# Finding a foothold on a DUF2577 protein with a nanobody

The target is a DUF2577 family protein from Bacillota; the sequence shown may be one domain of it.

Target sequence: MAKLLDQIQNIIESYLEAKKLTESIVGTIEKTNPLIVKIDSKLPIDEDFIHVPSSIKIDSDDIGEKLLLLRVQNGQLFVVLDKY

The binder is a nanobody, a single antibody domain that reaches its target mainly through three loops, CDR1 to CDR3. Residues are numbered sequentially along each chain.

Starting nanobody: QVQLQESGGGLVMTGGSLRLSCAVSGRTSDIAGMAWFRQAPGKEREFVSGMRWNNDKTYSADSVKDRFTISRDKTKNTVYLQMNSLKPEDTAVYYCAATVRGIPIDSSDEEYYEYWGQGTQVTVSS

Predicted structure:
């Protein structure tokens, strides 16, 4: 019985992780033109997967600065919410 | 989960052409990019060509960029590698790989790819 409960919990945890549910993530601007933002300390995200609202300006002076991102579409799109 | 199966390898003469196929199945909506890698005997596995799943952008290693073309057929969930003007140094096992992460198109590090096929042998003879 305890073994079954552990197995069910592991399946649920794996399922939730794989769903890549919407959440906020902090990223660091690695490069501009093209925009590349690093998340999880080492994963670069290409600008094709980043949406920057027209109200937010990012240029080369911002390299090394942080962005607050919203992960949506099962991790396939990151929306910039604000400079951090 | 994503499953990948390569096919189309074989023996070909120098200067010949070959088209590799990679059948993609499973949770294909999670894919952000696909790539071909190759491993020659005694060498490290190396990036050959990749494509972005959402806009079909492609990038190829300098050593093959004028000879190899990556493409896909959206209706068959199949990725292709068209290899032209083959040379003996192209002899390798060719692997299809997929990533679910939105990495830059020119990211050639194999650690960014979560799913791998079993490989298909390409042999180019003189």
């Amino acid at each position: 019985m305890a073994k079954l409960l552990d197995q069910i919990q592991n399946i649920i945890e794996s399922y939730l992780e794989a769903k890549k549910l919407t959440e906020s993530i902090v990223g660091t601007i690695e490069k501009t033109n093209p925009l590349i933002v690093k998340i999880d300390s080492k994963l670069p995200i290409d600008e094709d997967f980043i949406h920057v609202p027209s109200s937010i300006k990012i240029d080369s002076d911002d390299i090394g600065e942080k962005l607050l991102l919203l992960r949506v579409q099962n991790g396939q799109l990151f929306v910039v919410l604000d400079k951090y | 989960q994503v499953q990948l199966q390569e096919s189309g390898g074989g023996l070909v003469m120098t200067g010949g052409s070959l088209r590799l196929s990679c059948a993609v199945s499973g949770r294909t909506s999670d894919i952000a990019g696909m790539a071909w890698f190759r491993q020659a005997p005694g060498k490290e596995r190396e990036f050959v060509s990749g494509m972005r799943w959402n806009n079909d952008k492609t990038y190829s290693a300098d050593s093959v960029k004028d000879r190899f073309t990556i493409s896909r057929d959206k209706t068959k969930n199949t990725v292709y590698l068209q290899m032209n003007s083959l040379k003996p140094e192209d002899t390798a096992v060719y692997y299809c790989a997929a990533t679910v992460r939105g990495i830059p198109i020119d990211s050639s590090d194999e650690e960014y790819y979560e799913y791998w096929g079993q490989g298909t042998q390409v042999t180019v003879s003189s």

The modelled site on the target is a patch of strands, with I36, the run K42 to D46, and Q76, bordered by the loop residues K20, D48 and F49. It mixes nonpolar surface (I36, L43, P44, F49) with acids (D46, D48) and lysines (K20, K42). Structures and effects alike were computed from models and interface scores, not measured in an experiment. Each variant is compared with the reference, the best design so far.

## The long third loop

What happens if two CDR3 residues of the binder both become acids, P104D and Y112D?

Prediction: the effect is negative, and the reference stays as it is. Neither the starting design nor this variant has a reliably modelled interface, so contacts cannot explain the result. One inference is that two negative charges suit a partly nonpolar, partly acidic patch poorly. The changes came together, so neither can be blamed alone.

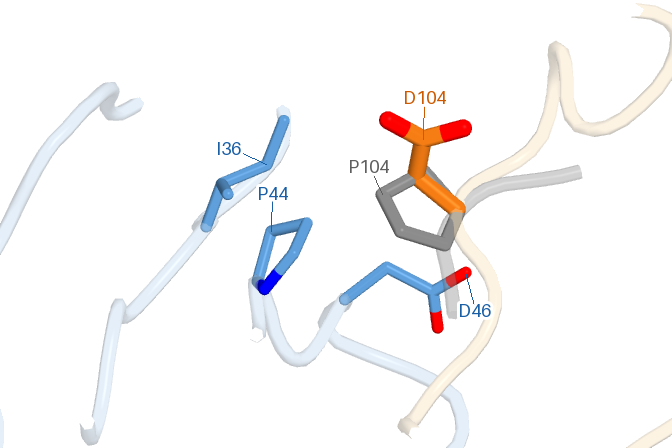
Close-up of the binder change P104D, with the old side chain in gray, the new one in orange and target residues I36, P44 and D46 in blue. Only one of the repeated predictions is pictured each time, with dashes for its possible hydrogen bonds; a bond that most other predictions lack is treated as absent in the text.

Still in CDR3, what does R101L do, trading a long, positively charged side chain for a nonpolar one?

Prediction: the modelled interface improves, and L101 joins the reference. R101 had no dependable placement against the target, whereas L101 rests against the target's L43. Two nonpolar side chains meeting away from water is a likely reason for the gain.

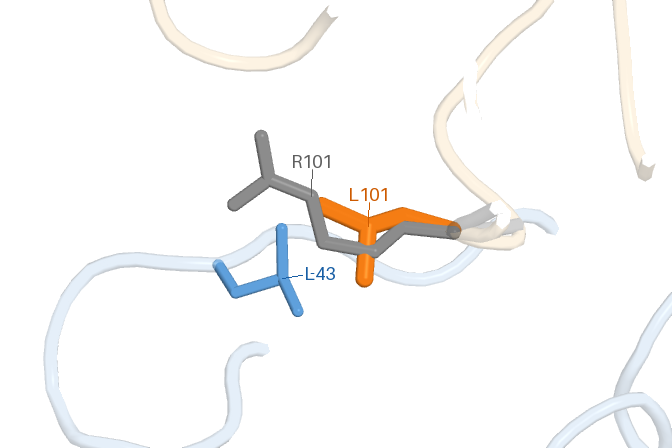
Close-up of the binder change R101L beside target residue L43.

Could position 101 be polar instead? This variant combines L101N with E111L, a nearby CDR3 change from acid to nonpolar.

Prediction: a large loss, so both changes are dropped. L101 gives up its contact with the target's L43, and the model no longer settles on a trustworthy interface. E111 had no lasting contact to lose. Polar asparagine is probably a poor partner for L43, but the pairing leaves the share of each change open.

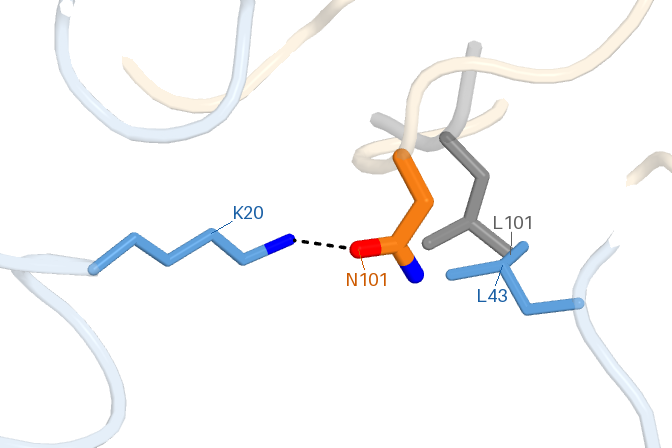
Close-up of the binder change L101N, with target residues K20 and L43.

How much does the side chain at position 112, near the end of CDR3, matter? Y112G removes it entirely.

Prediction: the variant is far inferior by the score, and Y112 stays. In the reference, this tyrosine lies against L43 and P44 of the target. Glycine has no side chain to cover them, which probably explains why the modelled interface loses its definition.

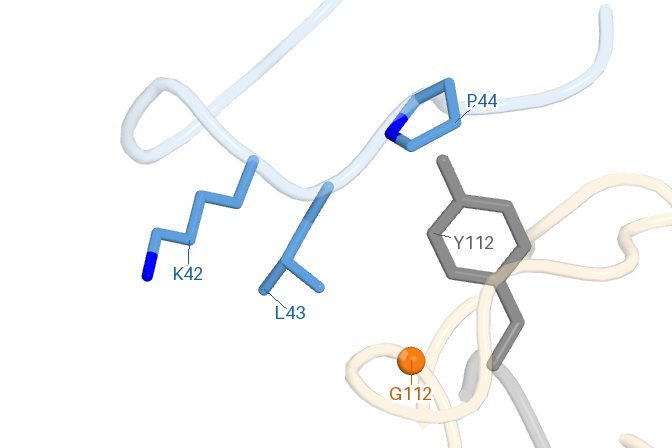
Close-up of the binder change Y112G, with target residues K42, L43 and P44.

## The first loop and the middle of CDR3

In CDR1, does it matter if a small acid becomes a large aromatic residue, D30Y?

Prediction: binding is essentially unchanged, and the reference keeps D30. This residue meets the target through its backbone, which hydrogen-bonds to Q76, and Y30 keeps that bond. The side chain seems to add little here.

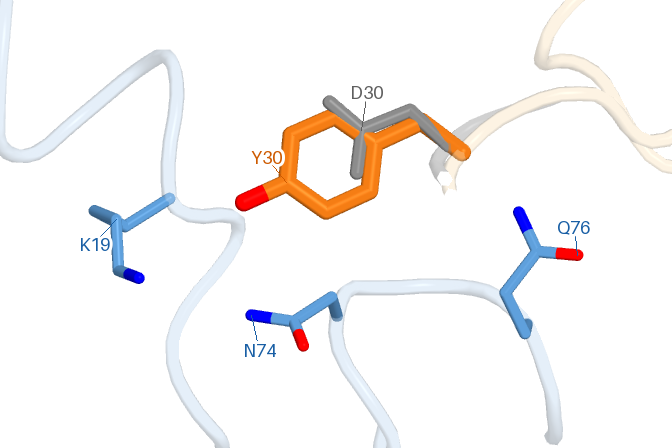
Close-up of the binder change D30Y, with target residues K19, N74 and Q76.

Back in CDR3, can two neighboring nonpolar residues become polar and charged, P104N with I105R?

Prediction: the modelled interface deteriorates badly, and neither change is kept. P104 sits against I36 and P44 of the target, while I105 only grazes D46. In the variant, neither position has a dependable contact. Losing nonpolar cover over I36 and P44 is a plausible cause, though the two effects cannot be separated.

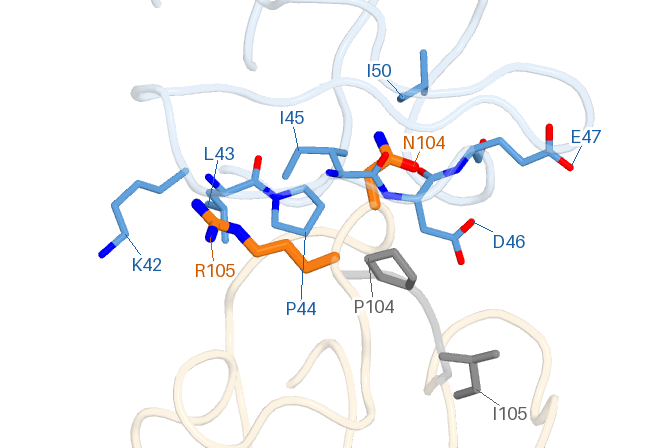
The binder changes P104N and I105R laid onto the earlier design's pose, with target residues K42, L43, P44, I45, D46, E47 and I50.

What if G102, which has no side chain, gains an acidic one through G102D?

Prediction: a loss, leaving G102 in the reference. The glycine pairs backbone to backbone with the target's D46, and that hydrogen bond is no longer reliably modelled. A new negative charge so near the acid D46 may well be unwelcome.

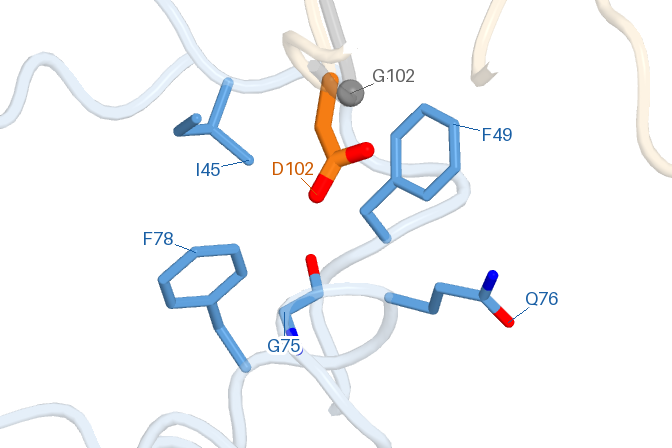
Close-up of the binder change G102D, with target residues I45, F49, G75, Q76 and F78.

Does a larger nonpolar side chain help in CDR1, at A32L?

Prediction: the variant is superior by the score, and L32 is carried forward. A32 already touches the target's F49; L32 keeps that contact and also reaches Q76. The extra nonpolar bulk probably covers more of the surface.

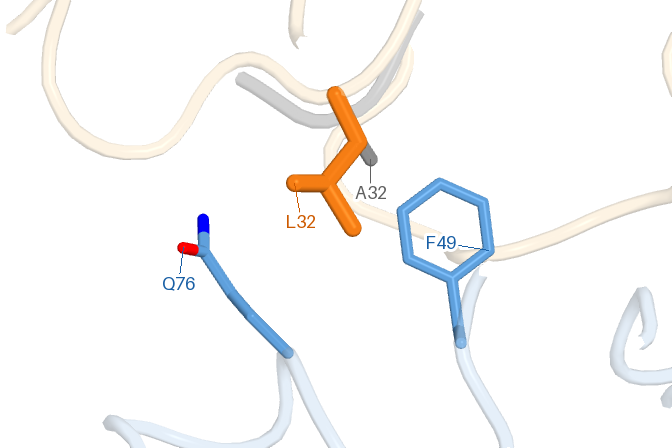
Close-up of the binder change A32L, with target residues F49 and Q76.

## The second loop and its neighbors

R52, in CDR2, forms salt bridges with the target's D46 and D48 and lies against D46 and F49. Is it needed, or will the small, uncharged threonine of R52T do?

Prediction: no meaningful change, so R52 remains. That is surprising, since T52 keeps none of these contacts. Perhaps the salt bridges gain little overall because charged groups must shed water to form them, but the contacts alone do not settle it.

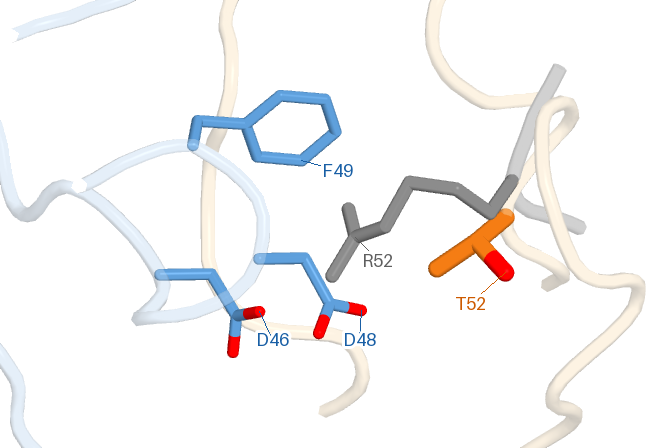
Close-up of the binder change R52T, with target residues D46, D48 and F49.

At position 104 in CDR3, how does a long, positively charged side chain fare, in P104K?

Prediction: a large negative effect, and P104 stays. The proline's contacts with I36 and P44 of the target disappear along with any well-defined interface. Here the change stands alone, so the loss belongs to it. Lysine's charge is probably a poor match for those nonpolar neighbors.

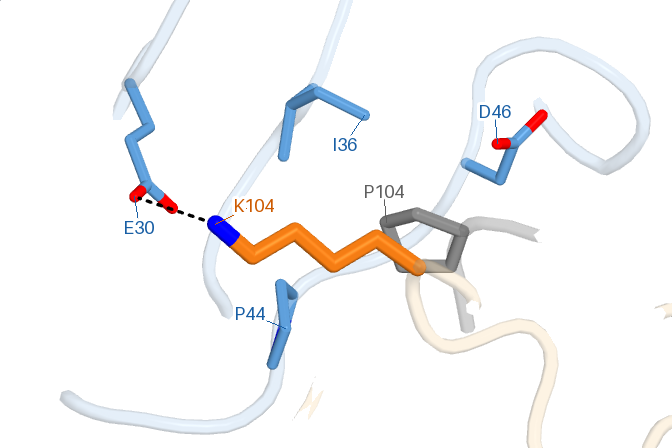
Close-up of the binder change P104K, with target residues E30, I36, P44 and D46.

Returning to CDR2, can R52 become nonpolar, as in R52L?

Prediction: binding is reduced, and the arginine is retained. L52 still lies against D48 and F49 of the target but forms no salt bridge. A nonpolar side chain beside acids is a likely mismatch, one that the polar threonine would avoid.

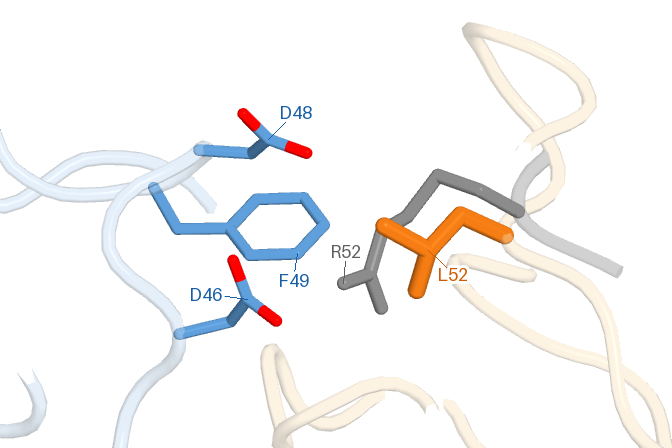
Close-up of the binder change R52L, with target residues D46, D48 and F49.

Near the end of CDR3, can a smaller, purely nonpolar side chain replace the tyrosine, in Y112L?

Prediction: the effect is positive, and L112 enters the reference. The contact list would not suggest it: L112 keeps P44 of the target but loses L43, and elsewhere the binder's N55 loses a hydrogen bond to D48. Leucine's fully nonpolar character may suit P44, yet the listed contacts do not account for the gain.

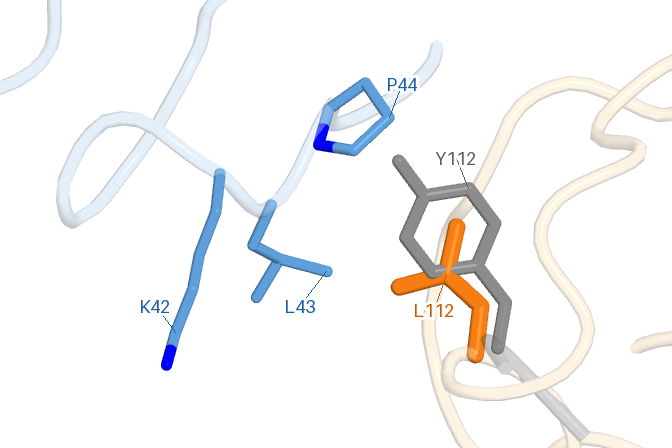
Close-up of the binder change Y112L, with target residues K42, L43 and P44.

## The edge near Q76 and the outer parts of the loops

What do D56P in CDR2 and V100T at the start of CDR3 do together?

Prediction: the modelled interface improves, and both changes are carried forward. Position 56 has no lasting contact before or after, and position 100 keeps its backbone hydrogen bond to the target's Q76. The contacts therefore offer no explanation, and the gain cannot be assigned to either change.

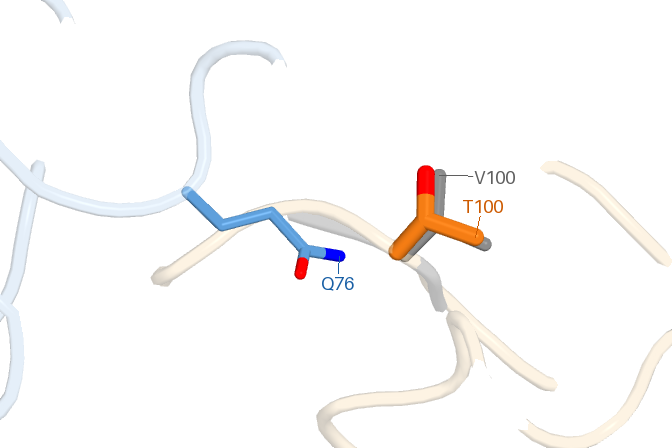
Close-up of the binder change V100T, with target residue Q76.

Is there any use for a large aromatic side chain at position 100, in T100Y?

Prediction: the score stays about level, and T100 is kept. Y100 preserves the backbone hydrogen bond to Q76 of the target. As at position 30, the backbone appears to matter more than the side chain.

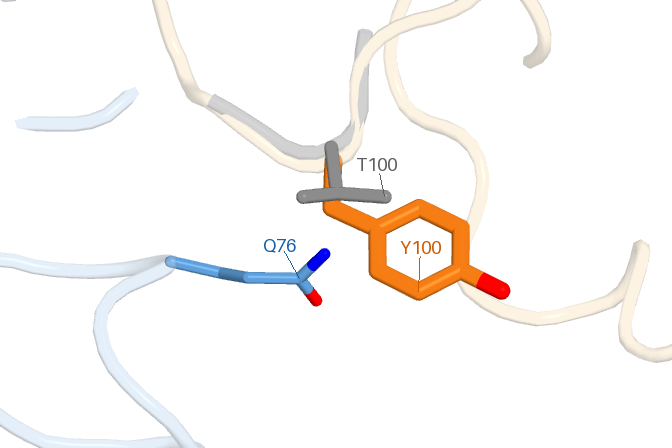
Close-up of the binder change T100Y, with target residue Q76.

What if the acid at position 111 in CDR3 is shortened, in E111D?

Prediction: the effect is negligible, and E111 stays. Neither residue holds a lasting contact with the target, and the negative charge is the same, so little reason for a shift is visible.

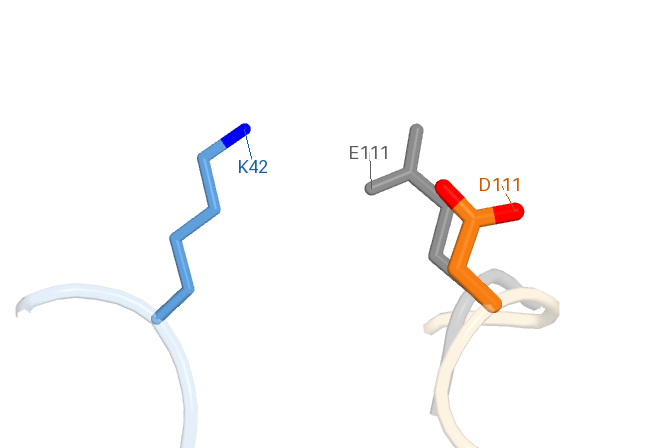
Close-up of the binder change E111D, with target residue K42.

Do two earlier residues work better in the current setting? This variant combines T100V and L112Y.

Prediction: a loss, so T100 and L112 remain. Y112 regains L43 alongside P44 and hydrogen-bonds to the backbone of the target's K42. V100, however, loses the backbone bond to Q76 and only brushes K20. That lost bond may outweigh the gains, but the two changes are not separated.

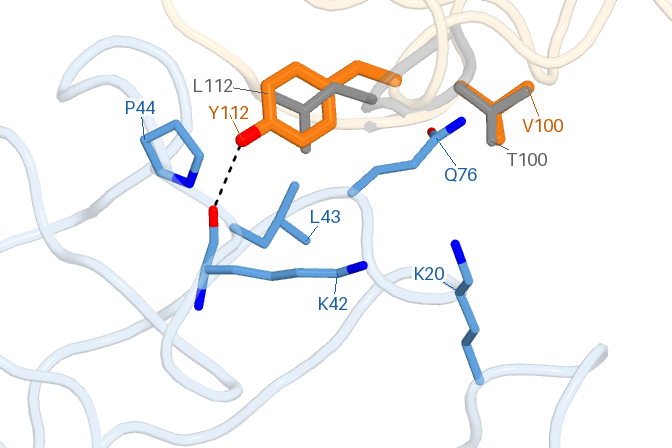
Close-up of the binder changes L112Y and T100V, with target residues K20, K42, L43, P44 and Q76.

Would a longer acid at position 102 reach a useful partner, in G102E?

Prediction: the variant is far inferior, despite a richer set of contacts, and G102 stays. E102 forms a salt bridge with the target's K20, touches I45, F49, G75 and F78, and keeps the backbone pairing with D46. Elsewhere, the binder's K57 gains a salt bridge with D46, and I103 meets P44. But D30 and T100 lose their backbone bonds to Q76, T100 bonding to K20 instead, and L32 leaves Q76. An acidic side chain near D46 is again a possible problem, as is the disturbed Q76 edge.

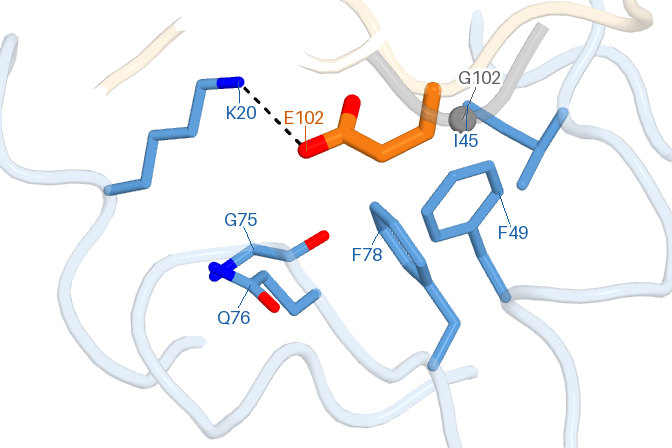
Close-up of the binder change G102E, with target residues K20, I45, F49, G75, Q76 and F78.

Finally, does slightly more bulk farther along CDR3 matter, in S107T?

Prediction: binding is unchanged, and S107 is kept. Neither side chain has a lasting target contact. A salt bridge between the binder's K57 and the target's D46 appears, without a visible benefit in the score.

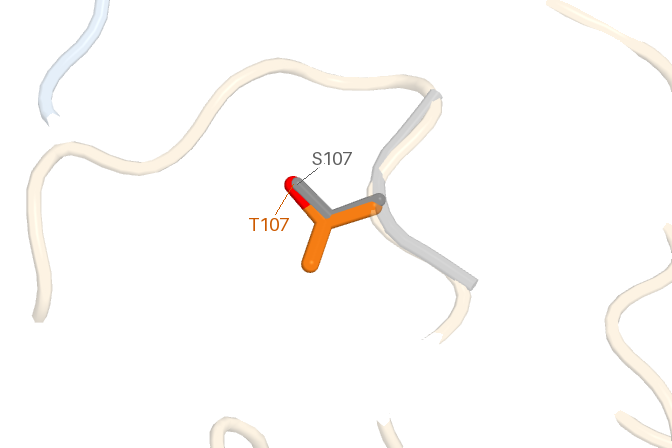
Close-up of the binder change S107T, with no target residue near enough to be drawn.

## The best design

The best design carries A32L, D56P, V100T, R101L and Y112L. It scores far better than the start, and its modelled interface is held with moderate confidence.

Final nanobody: QVQLQESGGGLVMTGGSLRLSCAVSGRTSDILGMAWFRQAPGKEREFVSGMRWNNPKTYSADSVKDRFTISRDKTKNTVYLQMNSLKPEDTAVYYCAATTLGIPIDSSDEELYEYWGQGTQVTVSS

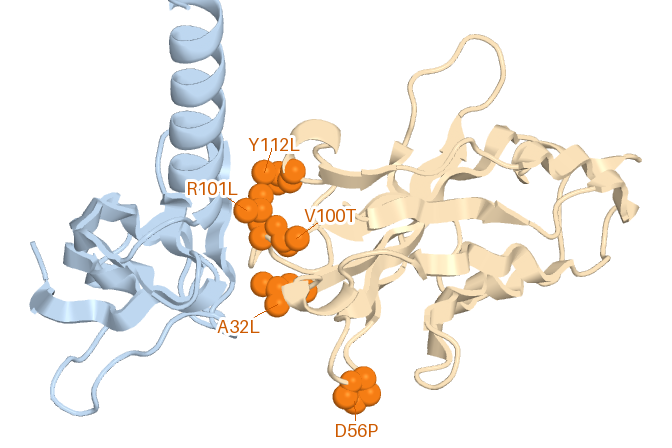
The whole final complex, with the target in pale blue, the binder in pale orange and the side chains that differ from the start as orange spheres.

## What this target wants from a binder

The predictions favor a nonpolar CDR3 surface against the target's I36, L43 and P44. Leucine is favored at 101 and 112, and proline at 104. Lysine at 104 is clearly disfavored; asparagine at 104 or 101 also did badly, though only alongside other changes. Position 112 needs a side chain: glycine is costly, and leucine scores better than tyrosine.

At 102, glycine suits the backbone pairing with D46, and both acids tested there are predicted to hurt. Along the Q76 edge, the backbones of positions 30 and 100 carry the contact, so their side chains tolerate some variety. Whether threonine itself helps at 100 remains open, as does the value of proline at 56. Leucine at 32 adds useful cover over F49 and Q76.

Facing D46 and D48, position 52 accepts arginine or threonine about equally, but leucine is disfavored. The broader caution is that more contacts do not guarantee a better score: G102E gains many and still falls far behind.